A phenylalanine on one of the target's helices is the landmark of this site, offering an aromatic ring with a lysine and an arginine in a loop nearby. The target is a transcriptional regulator from Comamonadaceae, possibly a single domain of it, and the binder is a helical miniprotein of 81 residues.

Target sequence: MNTPHRAQPLDQVAYAIEIVGGAAALARSLNVTTQAVCFWRDGKRRLPESLGARIESATGGRVTRQSLWPDTWKEVWPELIPGTDKHPPALDQKAQAAIKNEVVEAAHA

Starting binder: SAAEAQARADAKAEKAALEIIFDYWDKKKEGKPPDYEGLREALRIAERLRRSGSQSYPDIEMTLALDGITIESLERDLRNA

Modelled complex:
């Protein structure tokens, strides 16, 4: 069966783990537990979007936020859409961060 | 060594408890019947790790926090079940 269009690409999570040298190495880089990385790798938990830029940086750009969330990255990071200003105004970035933080906070309730 | 063997056993228990808690949480959020018996077992594992001073207990808390889950909220759920 063809790959589901909205699934988190598990091969991209596994590739990030390979690039940085293992699940424990990625966990240290992200300041999370090795168990959390393993749950993401195995598809048991969804990788939080808030870690996307850090994973991209840890892999030297070889694993990108676009490749990790192919169906939703435009909604989370509109500044990455081709043909837009790649350094959007600081206010827009603060607004996007505040919206993402509120979504995360609401999930705690 | 004995310390290393204990740490591996604790990590295995940590993984098992987390799997049960996440299954409970997902079912609850989806409106499906939650597994209260499983949750009770997972919290017993977590309490044993806490009482023994295992690093796996704060690791459970930290891992759950990424999904907005606290042990206290799970304990409250069991009391109200």
């Amino acid at each position: 069966m063809n790959t589901p269009h909205r699934a988190q690409p598990l091969d991209q999570v596994a590739y990030a783990i390979e690039i940085v040298g293992g699940a424990a190495a990625l966990a240290r880089s992200l300041n999370v537990t090795t168990q959390a990385v393993c749950f993401w790798r195995d598809g048991k938990r969804r990788l939080p979007e808030s870690l996307g830029a850090r994973i991209e940086s840890a892999t030297g750009g070889r694993v990108t936020r676009q490749s990790l969330w192919p169906d939703t990255w435009k909604e989370v990071w509109p500044e990455l859409i081709p043909g837009t200003d790649k350094h959007p105004p600081a206010l827009d970035q603060k607004a996007q961060a505040a919206i993402k933080n509120e979504v995360v906070e609401a999930a705690h309730a | 060594s004995a310390a290393e063997a204990q740490a591996r056993a604790d990590a295995k228990a940590e993984k098992a408890a987390l799997e049960i808690i996440f299954d409970y949480w997902d079912k609850k959020k989806e409106g499906k019947p939650p597994d209260y018996e499983g949750l009770r077992e997972a919290l017993r594992i977590a309490e044993r790790l806490r009482r023994s001073g295992s690093q796996s207990y704060p690791d459970i808390e930290m891992t759950l926090a990424l999904d907005g889950i606290t042990i206290e909220s799970l304990e409250r759920d069991l009391r109200n079940a």

Every structure and every effect on binding described here is computed, not measured.

At the start, binder helix 1 lays Leu18, Glu19 and Phe22 against that ring, target Phe39. Glu19 also pairs with target Lys44, while binder Ala11 and Lys15 meet target Gln35. On binder helix 3, Asp59, Met62, Thr63 and Leu66 cover target Val32, Thr33 and Ala36. Both helices reach target Arg45, through Phe22, Asp26 and Asp67. This design is the current lead as the trials begin.

Trial 1 makes p.Phe22Leu, and the predicted consequence is greatly weakened binding. Binder Phe22 rests against target Phe39 and Arg45, whereas the leucine variant cannot be placed on the target with confidence. Leucine is hydrophobic too, but it lacks the flat aromatic face that plausibly suits both a neighbouring ring and an arginine.

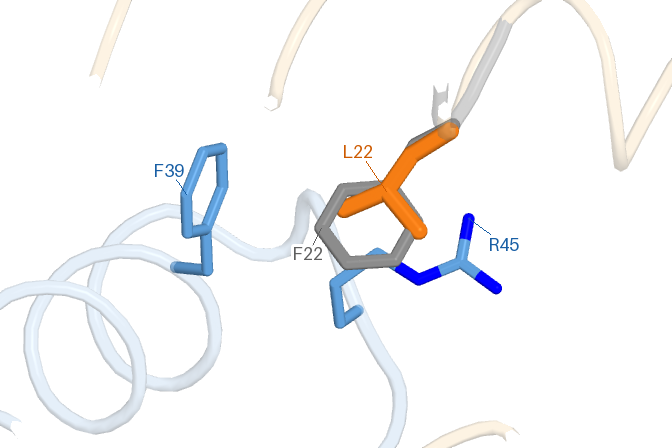
The p.Phe22Leu swap is overlaid on the earlier pose, with the old side chain gray, the new one orange, and target Phe39 and Arg45 blue. Throughout, dashed lines are the polar contacts of just the one model drawn; the discussion ignores those that don't recur across predictions.

The p.Leu18Met variant of trial 2 is predicted to bind far less strongly than the current lead. Leu18, a turn before Phe22 on binder helix 1, also lies against target Phe39, and with methionine no reliable binding arrangement emerges. The two side chains are similar in size, so leucine's branched, less flexible shape may be what matters.

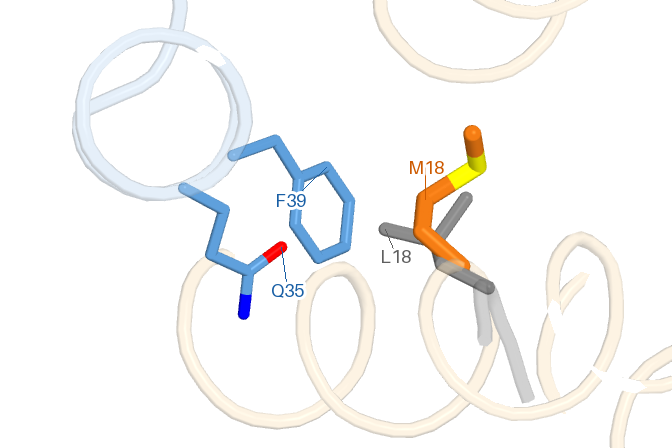
The p.Leu18Met swap is shown beside target Gln35 and Phe39.

One would expect p.Met62Arg, in trial 3, to bind the target more tightly than the current lead. Met62 on binder helix 3 touches target Thr33. Arginine keeps that contact and adds a hydrogen bond to the backbone of target Asn31. Loops often leave backbone groups available, which may favor a long side chain with a hydrogen-bonding tip. The swap is carried forward.

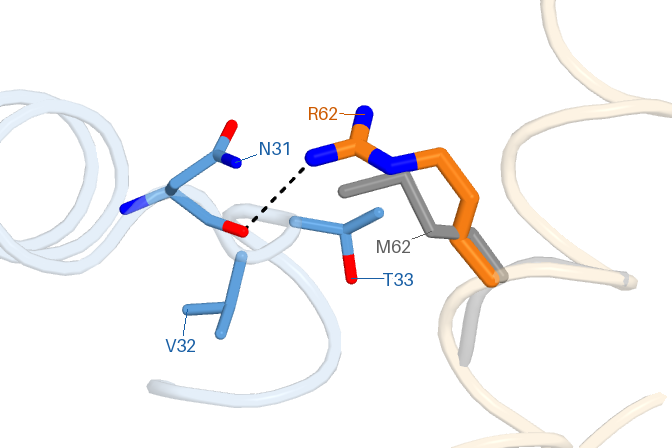
The p.Met62Arg swap is shown with target Asn31, Val32 and Thr33.

In trial 4, p.Leu18Gly makes the binder's predicted hold on the target much worse. Glycine has no side chain to replace leucine against target Phe39, and the modelled complex becomes uncertain. It may also loosen helix 1, although methionine is a good helix former and fares badly too, which points to a need for well-fitted packing.

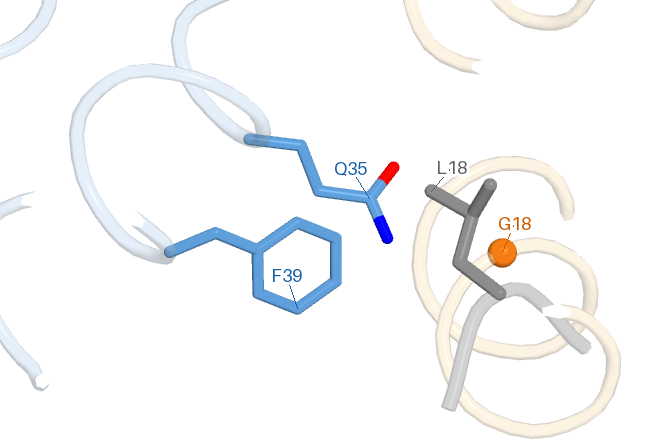
Target Gln35 and Phe39 appear next to the p.Leu18Gly swap.

Once p.Phe22Glu is made in trial 5, the binder is expected to grip the target far more loosely than the current lead does. A glutamate could in principle pair with target Arg45, but no dependable pose supports that idea. Charge appears to be a poor substitute for a ring that lies against both Arg45 and Phe39.

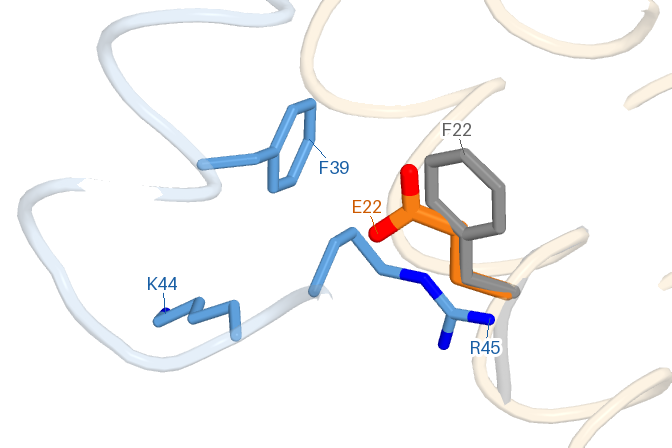
The p.Phe22Glu swap is overlaid on the earlier pose near target Phe39, Lys44 and Arg45.

The computed consequence of p.Lys15Asn, in trial 6, is weakened binding. In the current lead, binder Lys15 only grazes target Gln35 and Phe39, and asparagine does the same. The difference shows a turn away on helix 1, where the backbone hydrogen bond between binder Ala11 and target Gln35 is lost. Asparagine is shorter and less suited to helices, so it may alter how this stretch sits.

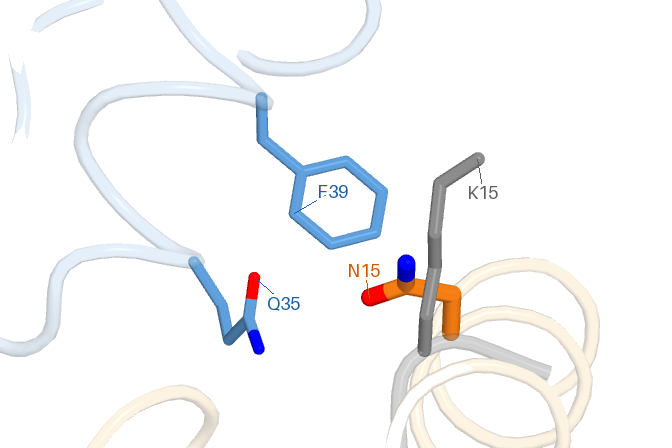
The p.Lys15Asn swap is drawn with target Gln35 and Phe39.

The p.Arg62Tyr variant of trial 7 probably binds much less strongly, going by the prediction. Binder Arg62 touches target Thr33 and hydrogen-bonds to the Asn31 backbone, while the tyrosine variant has no trustworthy placement. Tyrosine can donate a hydrogen bond as well, but its rigid ring may be unable to follow the path that arginine takes along the loop.

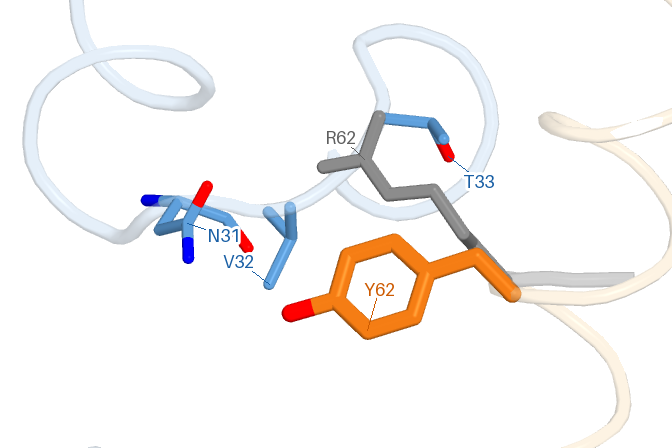
The p.Arg62Tyr swap is superimposed on the earlier pose beside target Asn31, Val32 and Thr33.

For p.Phe22Trp, in trial 8, one would expect far weaker binding than for the current lead. The side chain facing target Phe39 and Arg45 stays aromatic, yet the binder's position becomes doubtful. Taken with leucine and glutamate, this suggests that the spot selects for size and shape as well as chemistry, and that tryptophan's double ring is too bulky.

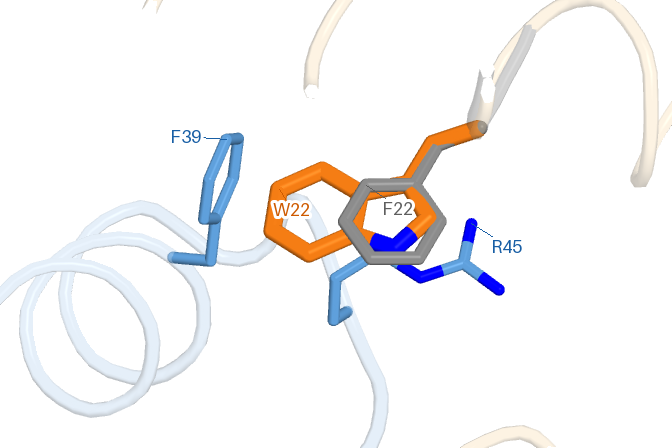
The p.Phe22Trp swap is set onto the earlier pose with target Phe39 and Arg45.

In trial 9, p.Asp67Glu makes the design a better binder, as modelled. Asp67 on binder helix 3 forms a salt bridge with target Arg45, and glutamate forms the same bridge, so the contacts alone do not explain the gain. The extra methylene may let the carboxylate meet the arginine at a more comfortable distance or angle. The current lead now carries p.Met62Arg/p.Asp67Glu.

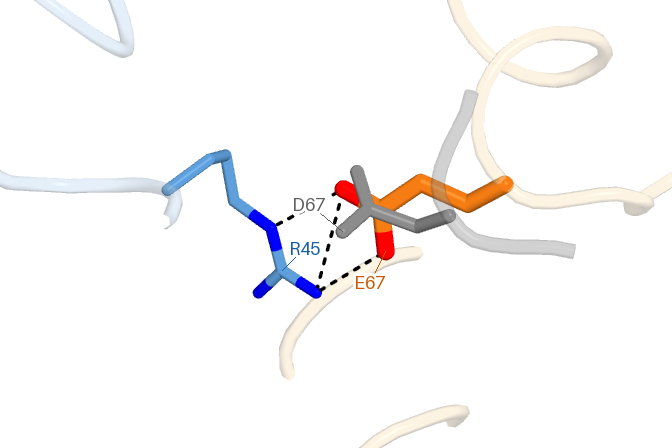
The p.Asp67Glu swap is shown next to target Arg45.

With p.Asp26Trp in place for trial 10, the predicted grip is much looser than that of the current lead. Binder Asp26 supplies the salt bridge from helix 1 to target Arg45. Tryptophan removes the charge and adds a large ring, and no convincing complex results. This trial alone cannot separate the effect of charge from that of bulk.

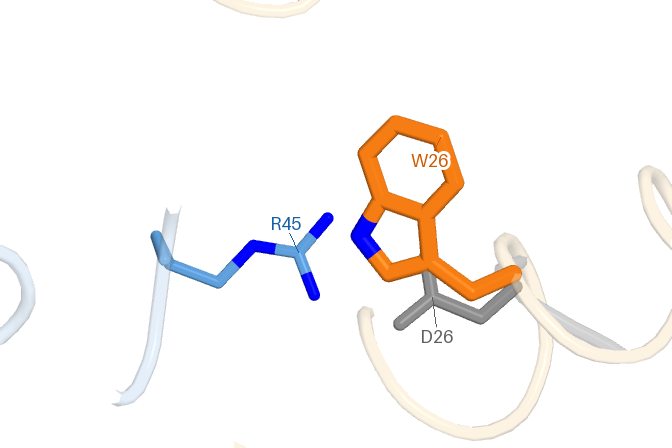
The p.Asp26Trp swap is overlaid on the earlier pose beside target Arg45.

Trial 11 makes p.Asp26Ala, with sharply weakened binding as the computed consequence. Alanine is small and comfortable in a helix, but it cannot pair with target Arg45, and the binder again lacks a well-defined position. Since a small and a large replacement both fare badly, the lost salt bridge is the likeliest common cause.

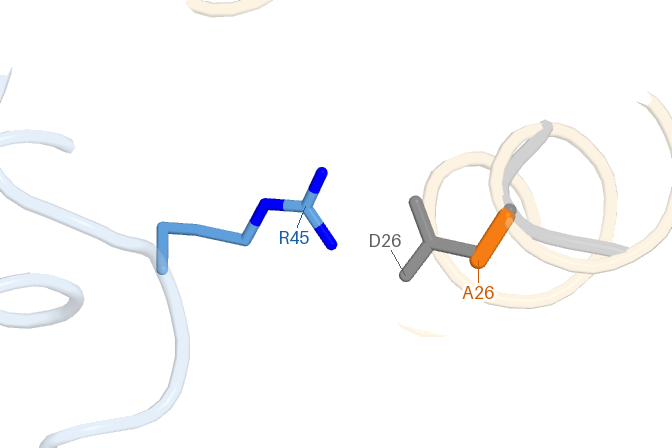
The p.Asp26Ala swap is placed on the earlier pose, with target Arg45 drawn.

The p.Glu67Tyr variant of trial 12 is predicted to bind far less strongly. Tyrosine lies against target Arg45 and Pro48, and it hydrogen-bonds to target Trp40 and the backbone of Arg46. In exchange it gives up glutamate's salt bridge with Arg45. The new contacts apparently do not repay that loss, so a side chain that touches more of the target need not improve the design.

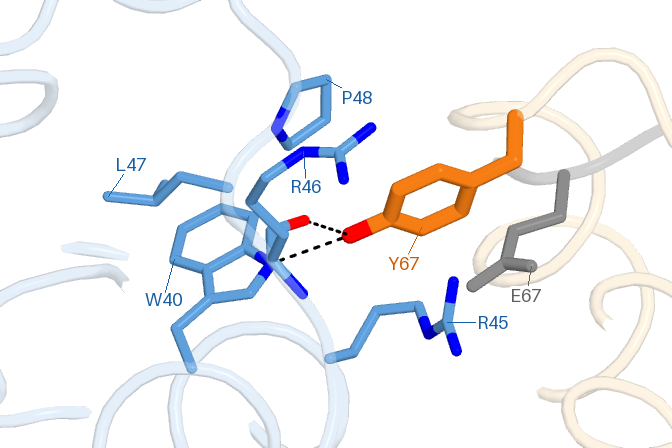
The p.Glu67Tyr swap is shown among target Trp40, Arg45, Arg46, Leu47 and Pro48.

One would expect p.Thr63Phe, in trial 13, to bind more tightly than the current lead. Thr63 on binder helix 3 hydrogen-bonds to target Thr33 and touches Ala36. Phenylalanine gives up the hydrogen bond but spreads across target Gln35, Ala36 and Phe39, and binder Lys15 now settles against Phe39 too. Covering more of the target helix plausibly outweighs the lost polar contact. The current lead becomes p.Met62Arg/p.Thr63Phe/p.Asp67Glu.

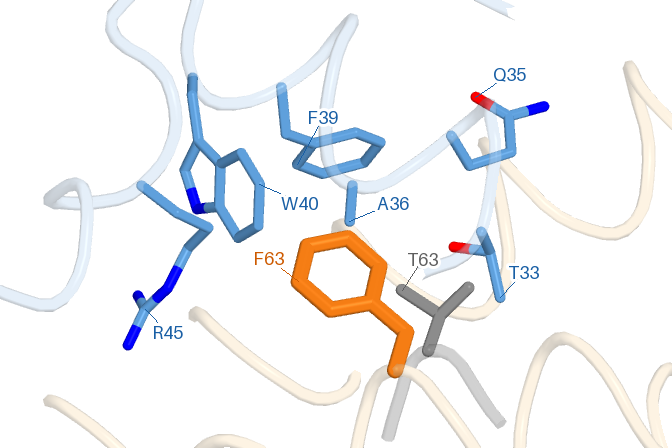
The p.Thr63Phe swap is shown with target Thr33, Gln35, Ala36, Phe39, Trp40 and Arg45.

In trial 14, p.Lys15Ser makes predicted binding much worse. Binder Lys15 lies against target Phe39 but also near the like charge of target Lys44. Serine would remove that repulsion, yet the variant cannot be reliably positioned. As with asparagine earlier, a shorter side chain with less preference for helices does worse, so lysine's length or its support of the helix may outweigh its awkward charge.

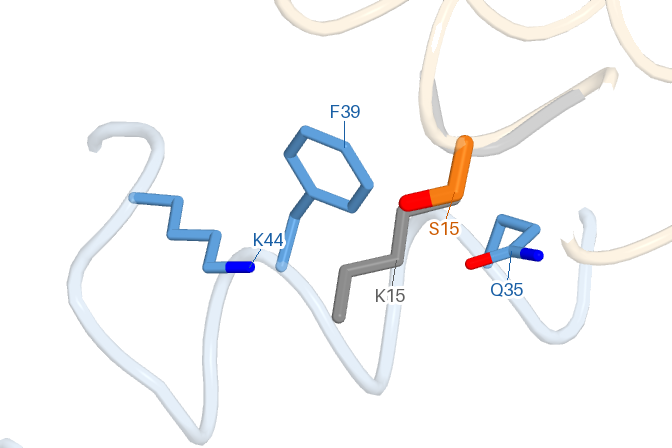
The p.Lys15Ser swap is overlaid on the earlier pose near target Gln35, Phe39 and Lys44.

Once p.Arg62Lys is made in trial 15, the binder is expected to hold the target far more loosely. Lysine preserves the positive charge, but the modelled pose is unreliable. In the current lead, binder Arg62 touches target Thr33 and no longer shows its hydrogen bond to Asn31, so the contacts do not explain so large a drop. Arginine's broad, flat tip may offer a fit that charge alone does not.

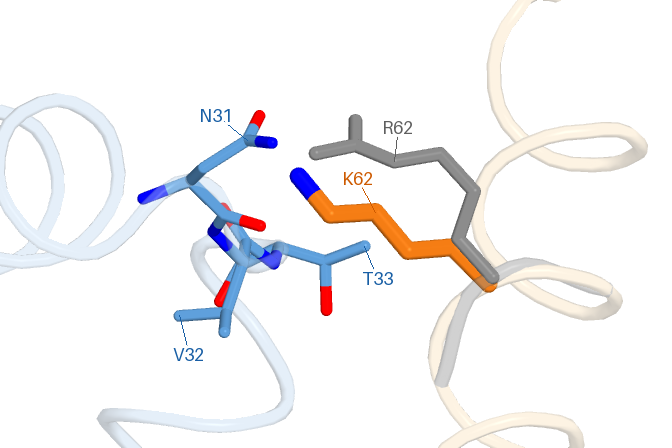
The p.Arg62Lys swap is set onto the earlier pose with target Asn31, Val32 and Thr33.

The predicted consequence of p.Arg8Glu, in trial 16, is roughly preserved binding. Position 8 lies early in binder helix 1, where neither arginine nor glutamate makes a consistent contact with the target. That probably explains why even a charge reversal is tolerated. The current lead keeps Arg8.

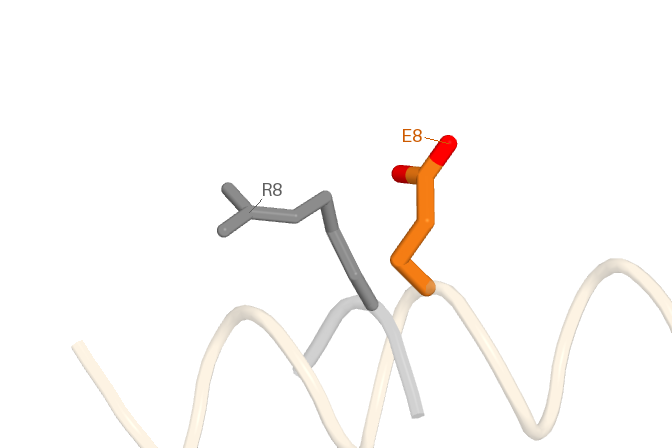
The p.Arg8Glu swap is shown with no target residue near enough to draw.

The p.Ala11Val variant of trial 17 is computed to bind much less strongly. Binder Ala11 makes a backbone hydrogen bond with target Gln35, and with valine no credible pose is found. A backbone contact can still depend on the side chain: valine's branch may crowd a close approach or disturb the helix.

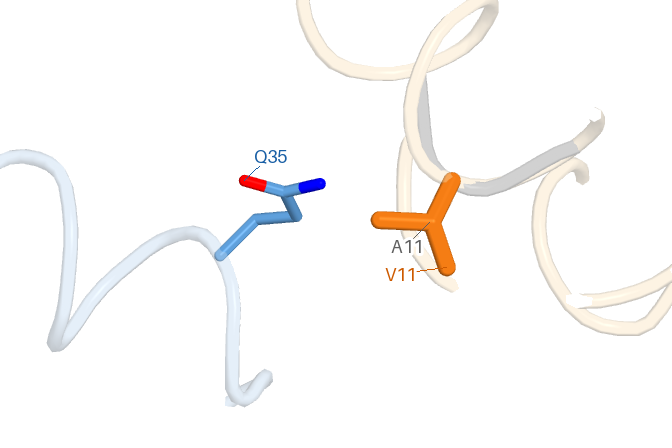
The p.Ala11Val swap is superimposed on the earlier pose beside target Gln35.

For p.Phe22Asp, in trial 18, one would expect far weaker binding than for the current lead. A short acid replaces the ring that meets target Phe39 and Arg45, leaving the binder's placement unresolved. The result echoes glutamate and suggests that, even beside an arginine, this position serves for packing more than for charge pairing.

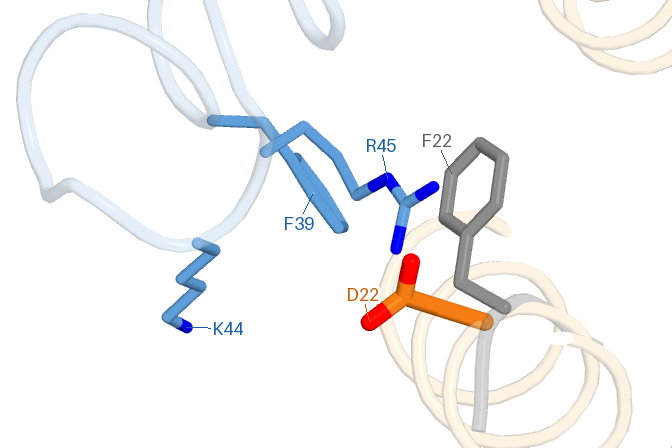
The p.Phe22Asp swap is overlaid on the earlier pose with target Phe39, Lys44 and Arg45.

In trial 19, p.Phe63Val makes the design a worse binder, as modelled. Valine keeps the contact with target Ala36 and touches Thr33, but it does not reach Gln35 or Phe39. Binder Lys15 also shifts from target Phe39 to Gln35. Valine resembles the original threonine in shape, so phenylalanine's advantage over both likely comes from the reach of its ring more than from hydrophobicity alone. Phe63 stays.

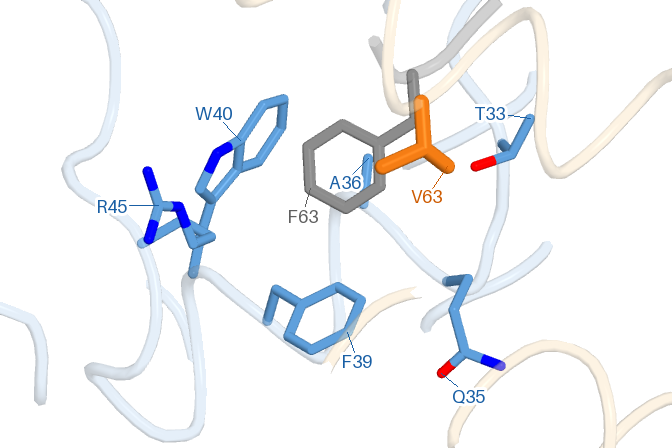
The p.Phe63Val swap is shown with target Thr33, Gln35, Ala36, Phe39, Trp40 and Arg45.

The best design overall is p.Met62Arg/p.Thr63Phe/p.Asp67Glu. It is predicted to bind far better than the starting design, and its interface is modelled with confidence.

Final binder: SAAEAQARADAKAEKAALEIIFDYWDKKKEGKPPDYEGLREALRIAERLRRSGSQSYPDIERFLALEGITIESLERDLRNA

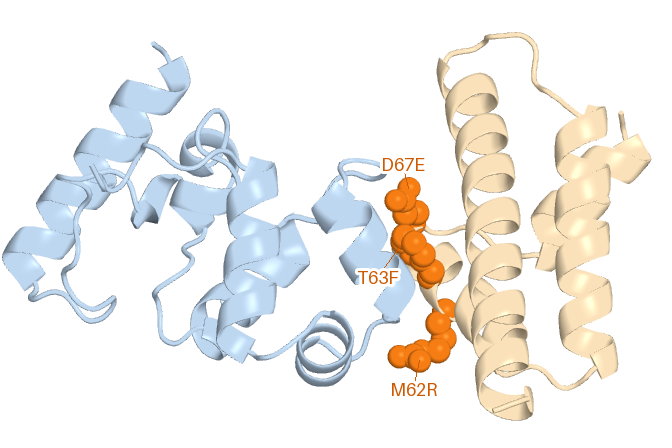
The whole final complex is shown with the target pale blue, the binder pale orange, and the side chains changed by p.Met62Arg/p.Thr63Phe/p.Asp67Glu as orange spheres.

The predictions favor a binder that surrounds target Phe39 with closely fitted side chains: leucine at binder position 18 and phenylalanine at both 22 and 63. They also favor acids from both helices at target Arg45, with aspartate at 26 and glutamate in preference to aspartate at 67. Arginine is the best residue tried at 62, beside target Thr33, and helix 1 does best keeping its small alanine at 11 and long lysine at 15.

Other contacts in the final model are untested. Binder Glu14 meets target Gln35, binder Glu19 meets target Phe39 and Lys44, binder Asp59 meets target Thr33, and binder Leu66 meets target Val32 and Trp40. Binder position 8, off the interface, tolerates a reversed charge.

The predictions argue against trading either acid at target Arg45 for a neutral residue, even one that makes new contacts. They also disfavor shortening the side chains around target Phe39, adding bulk at binder position 11 or 22, and putting an acid at 22. Swaps that look conservative deserve equal caution, since methionine at 18, leucine at 22 and lysine at 62 all carry large predicted losses.